Fitting an antibody to a DUF1653 protein

How do you cover a surface that is oily in one place and charged in the next? The target here, a DUF1653 domain-containing protein from Saccharospirillum, offers aromatic and aliphatic side chains interspersed with acids, lysines and a serine-rich loop. A binder has to shield the nonpolar patches from water without leaving polar groups buried and unpaired. Every structure and outcome below is a computational prediction, and none has been tested in the lab.

The target, possibly one domain of a longer protein: MGVSVAVVKPGIYQHFKGPTYRVIGLSRHSETEAPLVVYQCLYGDFDLWVRPLESFESQAEWEGEIVERFKWIQPLSEADWLALGKALASDSFSDSSNSEV

The starting antibody Fv: VH: DVQLQESGPSLVKPSQTLSLTCSVTGDSITSDFWSWIRKFPGNRLEYMGYVLHRGRAVYNPSLKSRISITRDTSKNQYYLDLNSVTTEDTATYYCANYALRYWGQGTLVTVSA VL: DIVLTQSPATLSVTPGNSVSLSCRASQSVSILLHWYQQKSHESPRLLIKANNELHSGIPSRFSGSGSGTDFTLSINSVETEDFGMYFCQQTSILGITFGGGTKLEIK

Backbone model:
């Protein structure tokens, strides 16, 4: 019997237009229980975002082909997890990946 | 099908502001992040900065006091302003998307008295 | 600032042989290391993103490896079209920088 884990594999993901993200895991909205993917932009202020699971797993049309919107690239080492966690800006919000990803 | 083209002066005097325009066709500038890169004599590349979806810019710390990257979505253009130039700013300047897949042809800017 | 040191500065090779180009970072950049090729009179082109992901349209003879501070671009069986400059680039939280480049030339 295994321990229940997030549906979404943690690690580095790449959006089909090139930007990369650290996906921390799957969470639930406290009021609606909707599943939300928690991820950190690896650009700009390196801030933390959430995206509905269905949207995160969706496909996109890019240059005439259907591609994954976010593609898993590789895991992160424990040291990389710590370093990127320390990089999170306190409470700042930016216009990095939110409106067009 | 995305194309980028740099334009601006080829000669700038020391202490002035170097101003360049990148015209983007084949995609909306609100659909990607957009970069400025320069190549010095001797083939060294320097990443100068980029502008995000909504117009916020991120700059190379070595240039932060002198650089501004802005855009005009109605013209589908984005811009580089580099203040207080010296002869060490002589370089070929490129615009490119964030992933550095699409590049302009480059424009040589000489800083000379 | 993160410094990327590429070695050797120049690498002479006979077509058909394989080569490895080194990029070393002064601090860890995780896997946020990318490789570009620039031929004479052309703009740079992306070869490999995020350490080891081959860009669309790039021949499979190119590959990337490494992590943290030590990265390698490998070209298996160099072809005449491969001569030119090669640059590494990092996009970690400590800024965005390029390496000084390696010139790949015919022996």
């Amino acid at each position: 019997m295994g321990v229940s884990v997030a549906v979404v594999k943690p690690g580095i993901y790449q959006h089909f237009k090139g930007p990369t993200y650290r996906v921390i895991g799957l969470s639930r909205h406290s009021e609606t229980e909707a599943p939300l993917v928690v991820y950190q932009c690896l650009y700009g202020d390196f801030d933390l975002w959430v995206r509905p699971l269905e949207s995160f797993e969706s496909q996109a049309e890019w240059e005439g082909e259907i591609v994954e919107r976010f593609k898993w690239i590789q895991p992160l080492s424990e040291a990389d997890w710590l370093a990127l966690g320390k990089a999170l800006a306190s409470d700042s919000f930016s216009d990095s990946s939110n409106s067009e990803v | 099908d995305v194309q980028l083209q740099e334009s601006g002066p080829s000669l700038v005097k020391p202490s002035q502001t170097l101003s360049l325009t990148c015209s983007v066709t084949g995609d909306s500038i609100t659909s990607d992040f957009w970069s400025w890169i320069r190549k010095f004599p001797g083939n060294r590349l320097e990443y100068m900065g980029y502008v995000l979806h909504r117009g916020r810019a991120v700059y190379n710390p070595s240039l932060k006091s002198r650089i501004s990257i802005t855009r005009d979505t109605s013209k589908n253009q984005y811009y580089l302003d580099l203040n207080s130039v010296t002869t060490e700013d002589t370089a070929t300047y490129y615009c490119a998307n964030y992933a550095l897949r699409y590049w302009g042809q480059g424009t040589l800017v000489t800083v000379s008295a | 600032d993160i410094v990327l040191t590429q070695s050797p500065a120049t690498l002479s090779v006979t077509p058909g042989n394989s080569v490895s180009l080194s990029c070393r970072a002064s601090q860890s950049v995780s896997i946020l290391l990318h490789w570009y090729q620039q031929k004479s009179h052309e703009s740079p082109r992306l070869l490999i993103k995020a350490n080891n992901e081959l860009h669309s349209g790039i021949p499979s003879r190119f590959s990337g490896s490494g992590s943290g501070t030590d990265f390698t671009l490998s070209i298996n069986s160099v072809e005449t079209e491969d001569f030119g400059m090669y640059f590494c680039q990092q996009t970690s939280i400590l800024g965005i920088t390029f390496g000084g480049g390696t010139k790949l030339e015919i022996k």

Numbering runs sequentially along each chain, rather than by an antibody scheme. Antibody residues are marked VH or VL, and unmarked residues belong to the target. Each design is built on, and compared with, the best design so far.

In the starting model, VH lies against Pro19 and the loop around Tyr43, with salt bridges to Asp45 and Glu63. VL covers Ile12, Leu42 and Phe46 and forms a hydrogen bond to Asp80.

What happens with VH Phe33Gln + VL Glu53Gln?

Result: The pair is computed to be favorable and becomes the best design so far. In CDR-H1, VH Phe33 touched both Pro19 and Tyr43, while the glutamine keeps only Tyr43. In CDR-L2, VL position 53 trades a salt bridge with Lys71 for contact with Ile73. Elsewhere, VH Val2 and VH Asp27 meet Trp62, and VH Arg54 reaches Ser97. Neither substitution can be credited alone.

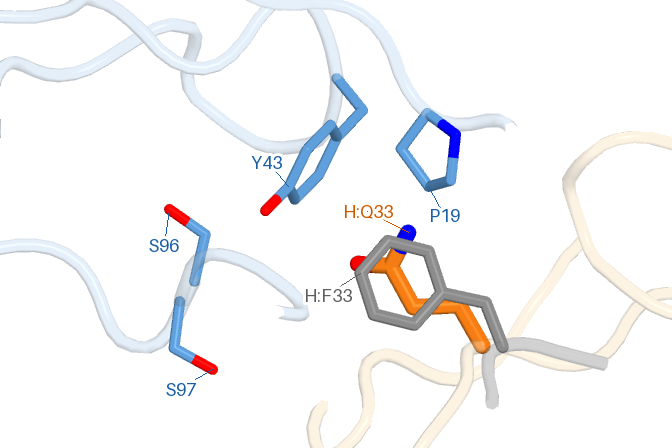
VH Phe33Gln near Pro19 and Tyr43, with the old side chain in gray, the new one in orange and target residues in blue. In every panel, a dashed line is a polar contact in that particular model; the description keeps to bonds found in a majority of the models.

How does VH Leu52Val fare?

Result: It is computed to be strongly unfavorable. VH Leu52, in CDR-H2, rested against Ser96, and with valine the complex can no longer be placed reliably. Valine is shorter and branches next to the backbone, so it may lack the reach this position needs.

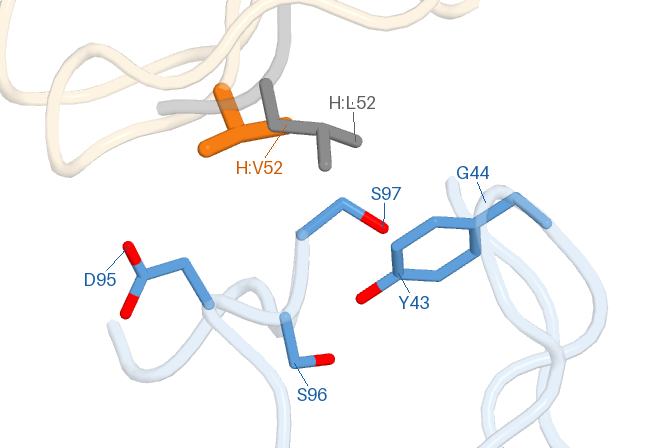
VH Leu52Val beside Tyr43, Gly44 and Ser96.

What does VL Ser56Arg do?

Result: The change is computed to be neutral and is not kept. This CDR-L2 serine had no consistent partner, whereas arginine forms salt bridges with Glu63 and Glu65. Meanwhile VH His53 moves from Asn98 to Glu100, and VH Asp32 comes close to that same acid. This repulsion, or the cost of stripping water from charged groups, may offset the new pairing.

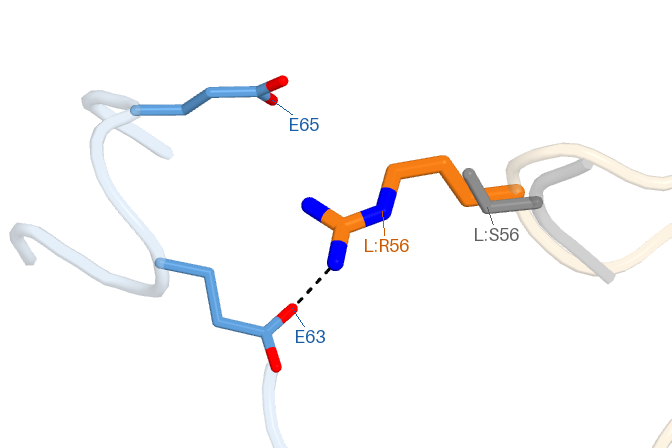
VL Ser56Arg with Glu63 and Glu65.

What about VH Asp27Leu + VL Ile93Leu?

Result: Together they are computed to be unfavorable. VH Asp27, in CDR-H1, paired with Lys17 and lay against Trp62, but leucine cannot form the salt bridge and only grazes the ring. In CDR-L3, VL position 93 keeps Phe46 and Ala87. VH Arg101 gains a salt bridge to Glu63, while contacts from VH to Ser97 and Asp95 disappear. Either substitution could be responsible.

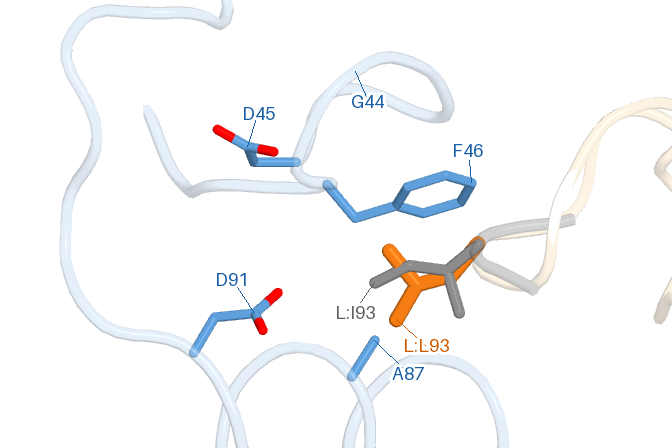
VL Ile93Leu near Phe46 and Ala87.

How does the interface respond to VH Ser31Met + VH Gln33Trp?

Result: The combination is computed to be strongly unfavorable. VH Ser31 made a backbone hydrogen bond to Lys17, and VH Gln33 touched Tyr43. With both enlarged, no dependable arrangement emerges. Crowding around CDR-H1 is plausible, though it cannot be pinned on one residue.

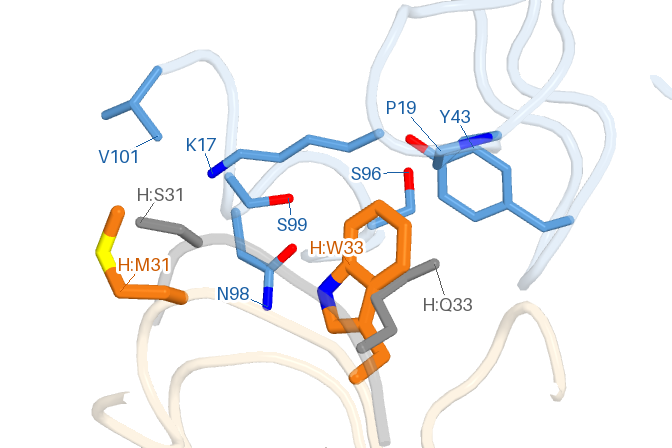
VH Ser31Met + VH Gln33Trp near Lys17, Pro19 and Tyr43.

What comes of VH Gln33Leu?

Result: Leucine is computed to be favorable, and this is now the best design so far. Tyr43 remains the partner, and VH Arg54 loses Ser97, so the gain does not come from added contacts. A likely explanation is that leucine, similar in size to glutamine, offers the aromatic ring a nonpolar surface with no amide to bury.

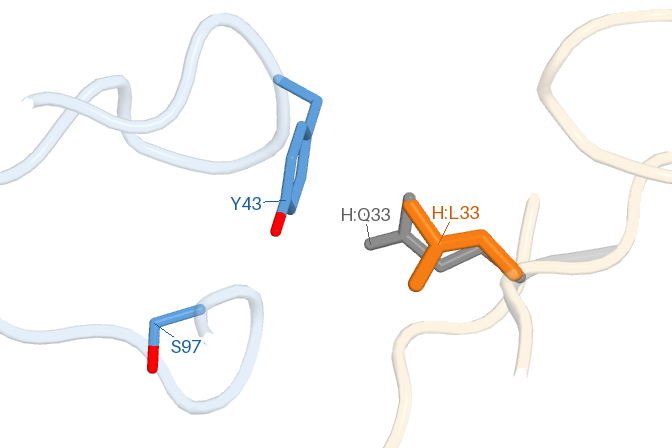
VH Gln33Leu with Tyr43 and Ser97.

And VH Leu33Ala?

Result: This substitution is computed to be strongly unfavorable. Where leucine met Tyr43, only a methyl group remains, and the model finds no convincing way to dock the antibody. The position appears to need enough side chain to cover the ring.

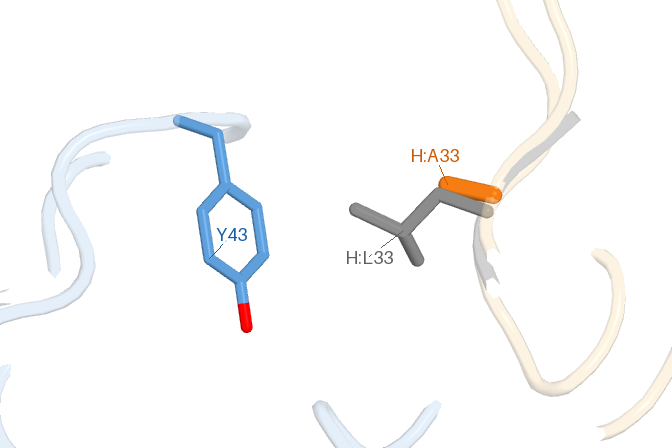
VH Leu33Ala beside Tyr43.

What is the effect of VL Val29Gly + VL Ser56Arg?

Result: Computed to be favorable, the pair is carried forward as the best design so far. Neither original residue held a steady contact. VL Gly29, in CDR-L1, now brushes Ser77 and Asp80, while VL Arg56 forms a salt bridge with Glu65 and a hydrogen bond to the Glu63 backbone. The antibody also shifts: VH Leu52 gains Tyr43 and Gly44, VH Tyr98 moves from Tyr43 to Pro19, and the Trp62 contacts go.

Glycine may let CDR-L1 settle differently. However, the arginine was neutral by itself before VH Leu33 was present, and glycine is never tried alone, so the credit stays shared.

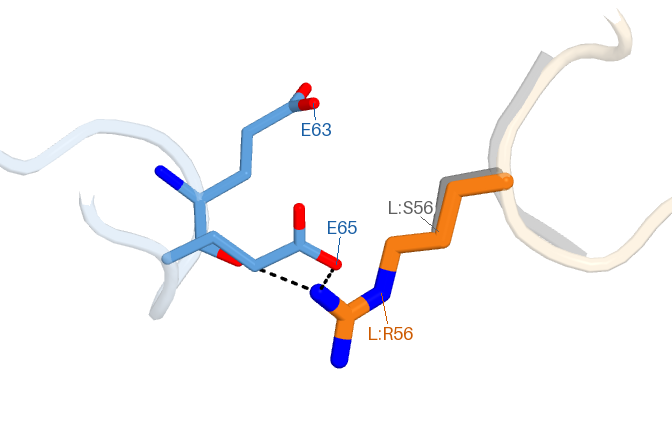
VL Ser56Arg with Glu63 and Glu65, the old binder overlaid on the new pose.

Where does VH Leu52Asn + VL Arg56Tyr lead?

Result: The design is computed to be strongly unfavorable. VH Leu52 lay against Tyr43, Gly44 and Ser96, and VL Arg56 engaged Glu63 and Glu65. The new version has no trustworthy binding geometry. One substitution makes a nonpolar contact polar and the other removes a complementary charge, and their effects cannot be separated.

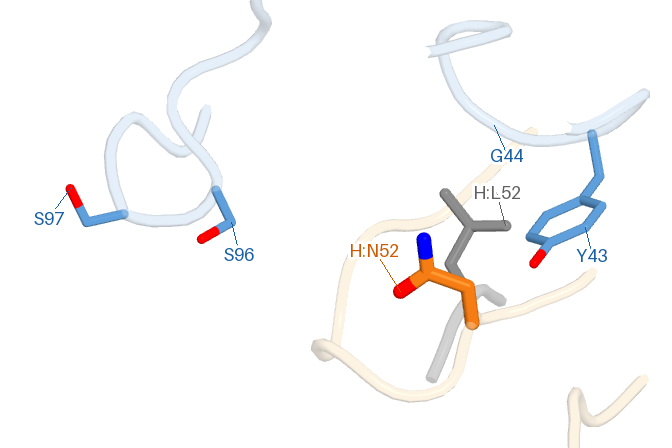
VH Leu52Asn near Tyr43, Gly44 and Ser96.

What does VH His53Arg change?

Result: It is computed to be neutral, so histidine stays. This CDR-H2 residue lay along Ser97, Asn98 and Ser99. Arginine reaches farther, to the Glu100 backbone and Val101. These residues are at the end of the target chain, which is probably mobile, so one set of contacts may be worth about as much as another.

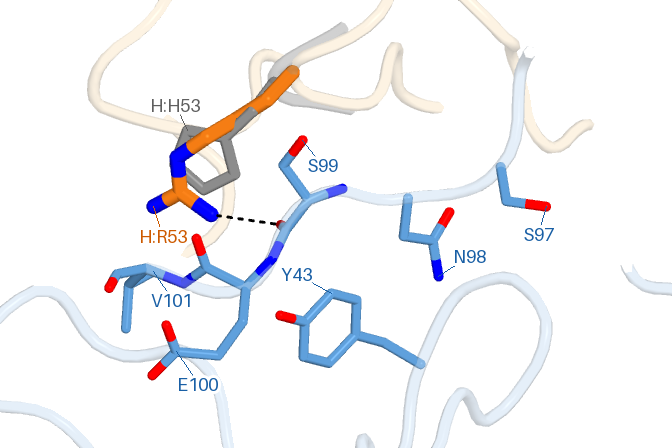
VH His53Arg alongside Ser97 through Val101.

How does VL Leu32Pro turn out?

Result: Proline is computed to be unfavorable. The CDR-L1 leucine touched Ile12, Ile73 and Gln74, and proline keeps only the isoleucines. Neighboring VL Ile31 also loses its backbone hydrogen bond to Gln74, and VL Ile93 loses Asp80. Proline's constrained backbone may distort the loop, in addition to its shorter reach.

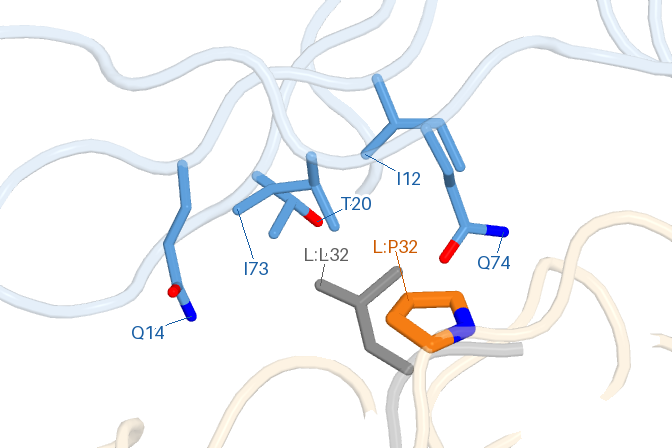
VL Leu32Pro near Ile12, Ile73 and Gln74.

What follows from VH Asp27Ser?

Result: The outcome is computed to be neutral, and aspartate is retained. Serine gives up the salt bridge to Lys17 and finds no regular partner. That bridge seems to contribute little in this pose, which also cautions against blaming its loss for the earlier VH Asp27Leu + VL Ile93Leu result.

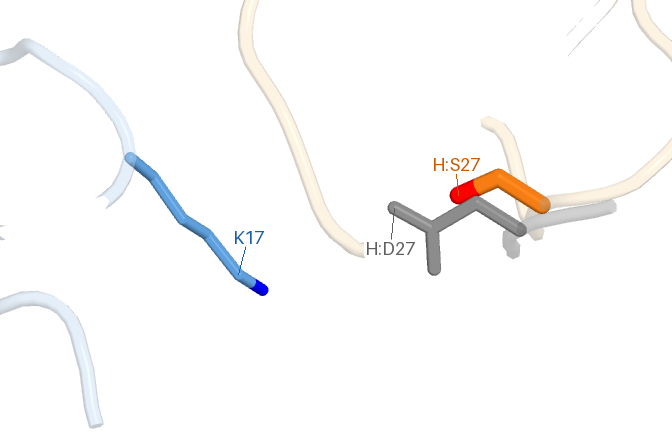
VH Asp27Ser with Lys17.

What happens with VH Tyr50Ile + VL Ser30Thr?

Result: These are computed to be strongly unfavorable together. VH Tyr50, in CDR-H2, formed a hydrogen bond to the Gly44 backbone, which an isoleucine side chain cannot do. VL Ser30, in CDR-L1, touched Leu76 and bonded to Ser77 and Asp80. Neither replacement holds a lasting contact. VH Arg101 also loses Glu63, and VL Leu32 exchanges Ile73 for Thr20, so the disturbance spans both chains.

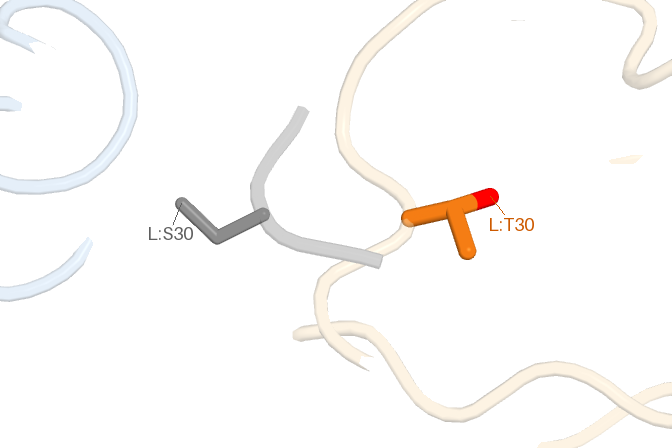
VL Ser30Thr with the old binder overlaid on the new pose and no target residue near enough to draw.

How does VH Ser31Gly + VH Leu52Phe compare?

Result: The pair is computed to be neutral and is not adopted. VH Gly31 keeps the hydrogen bond to Lys17, which needs only backbone atoms. VH Phe52 retains Gly44 and trades Tyr43 and Ser96 for Asp45, while VH Arg54 bonds to the Asp95 backbone. Set beside the valine and asparagine designs, this suggests that VH position 52 suits a fairly large nonpolar residue.

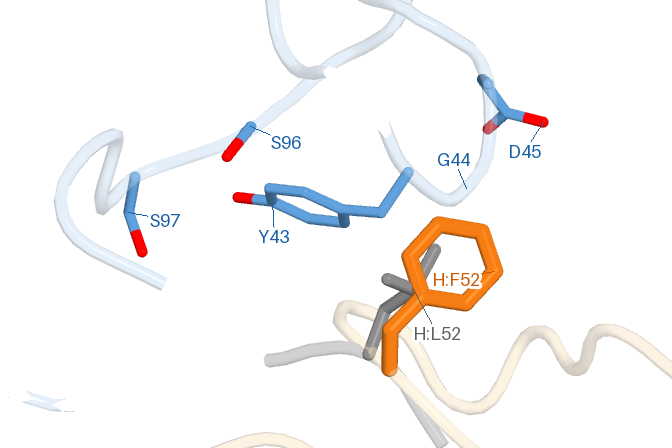
VH Leu52Phe near Tyr43, Gly44 and Asp45.

What about VH His53Gln?

Result: Glutamine is computed to be neutral and is left out. In place of histidine's contacts with Ser97 through Ser99, it forms a hydrogen bond to Ser99 and touches Val101. Like arginine, it finds different partners without a gain, consistent with a tolerant position.

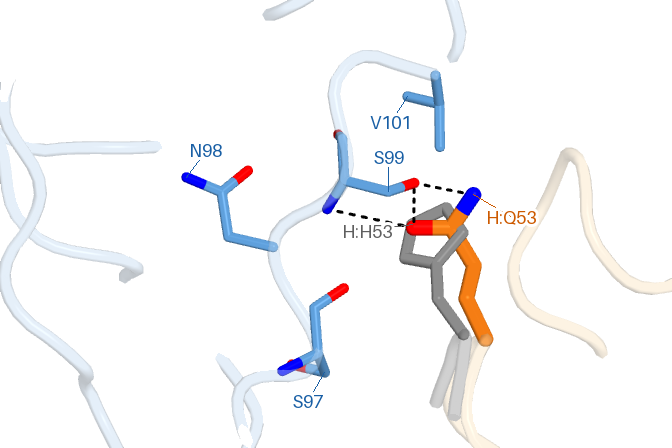
VH His53Gln near Ser99 and Val101.

What does VH Tyr102His + VL Ser30Ile do?

Result: This design is computed to be neutral, leaving the best design so far unchanged. In CDR-H3, the hydrogen bond from VH Tyr102 to Glu63 becomes a glancing contact. VL Ile30 loses the serine's hydrogen bonds and merely skims Asp80. The VH Arg101 salt bridge and the CDR-L1 contacts with Gln74 also go, perhaps offset by new VH contacts with Lys17, Gly18 and Tyr43.

Since VL Ser30 can be replaced here, VH Tyr50Ile becomes the likelier cause of the earlier large drop, although that remains an inference.

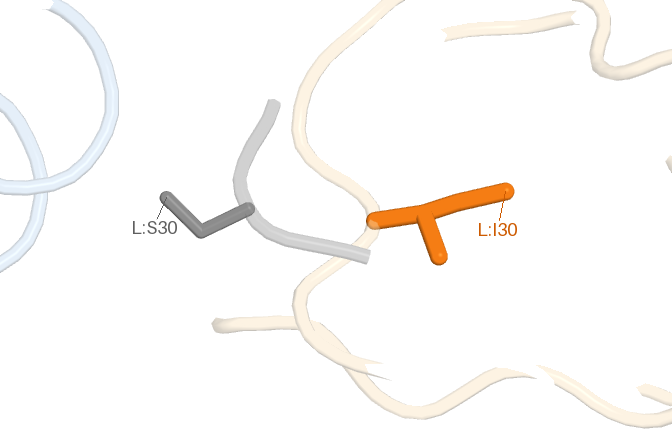
VL Ser30Ile with the old binder overlaid on the new pose and no target residue within drawing range.

How does VH Leu52Asn + VH Tyr98Asp fare?

Result: It is computed to be strongly unfavorable. VH Leu52 covered Tyr43, Gly44 and Ser96, and VH Tyr98, in CDR-H3, rested on Pro19. With smaller polar residues at both sites, the prediction settles on no credible complex. Lost nonpolar contact is a reasonable explanation, but neither substitution is isolated.

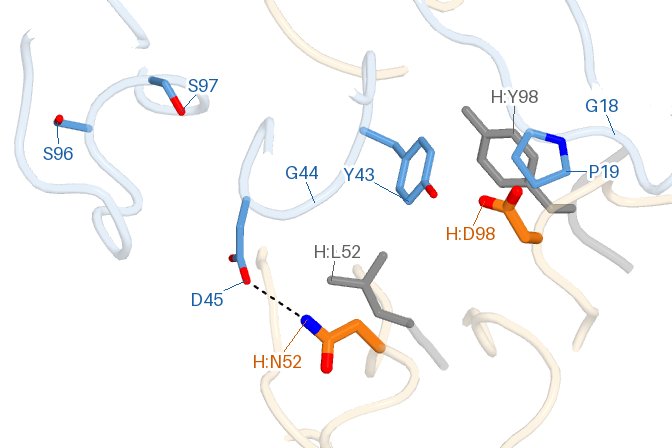
VH Leu52Asn + VH Tyr98Asp near Pro19, Tyr43 and Gly44.

The best design overall is the one that introduced VL Val29Gly + VL Ser56Arg. Relative to the start, it carries VH Phe33Leu + VL Val29Gly + VL Glu53Gln + VL Ser56Arg. It is computed to be far more favorable, with moderate confidence in the predicted interface.

Its sequence: VH: DVQLQESGPSLVKPSQTLSLTCSVTGDSITSDLWSWIRKFPGNRLEYMGYVLHRGRAVYNPSLKSRISITRDTSKNQYYLDLNSVTTEDTATYYCANYALRYWGQGTLVTVSA VL: DIVLTQSPATLSVTPGNSVSLSCRASQSGSILLHWYQQKSHESPRLLIKANNQLHRGIPSRFSGSGSGTDFTLSINSVETEDFGMYFCQQTSILGITFGGGTKLEIK

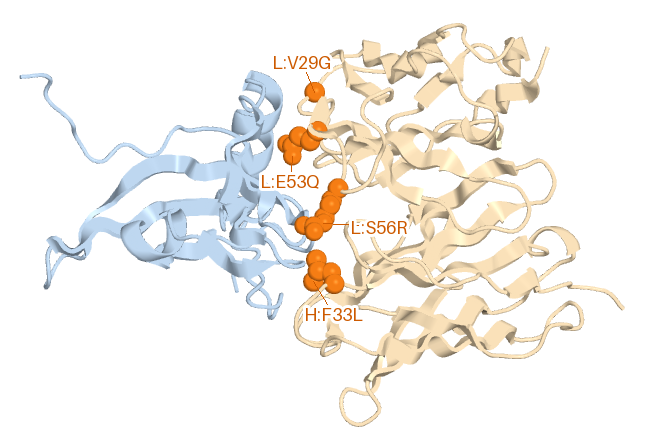
The whole final complex, with the target in pale blue, the binder in pale orange and side chains that differ from the start as orange spheres.

What does this target want from a binder? Above all, the predictions favor nonpolar cover around Tyr43 and Gly44, from a medium-sized leucine at VH 33 and leucine, or perhaps phenylalanine, at VH 52. They favor VL Leu32 against Ile12, Ile73 and Gln74. With less certainty, they support keeping VH Tyr50 at the Gly44 backbone and VH Tyr98 on Pro19, a small residue at VH 31, and VL Arg56 facing Glu63 and Glu65 in combination with VL Gly29.

VH 53 accepts several polar side chains, and the salt bridge from VH 27 appears dispensable. The clearest things to avoid, according to the predictions, are shrinking VH 33 or VH 52 and placing proline at VL 32. Asparagine at VH 52 and added bulk at both VH 31 and VH 33 also look risky.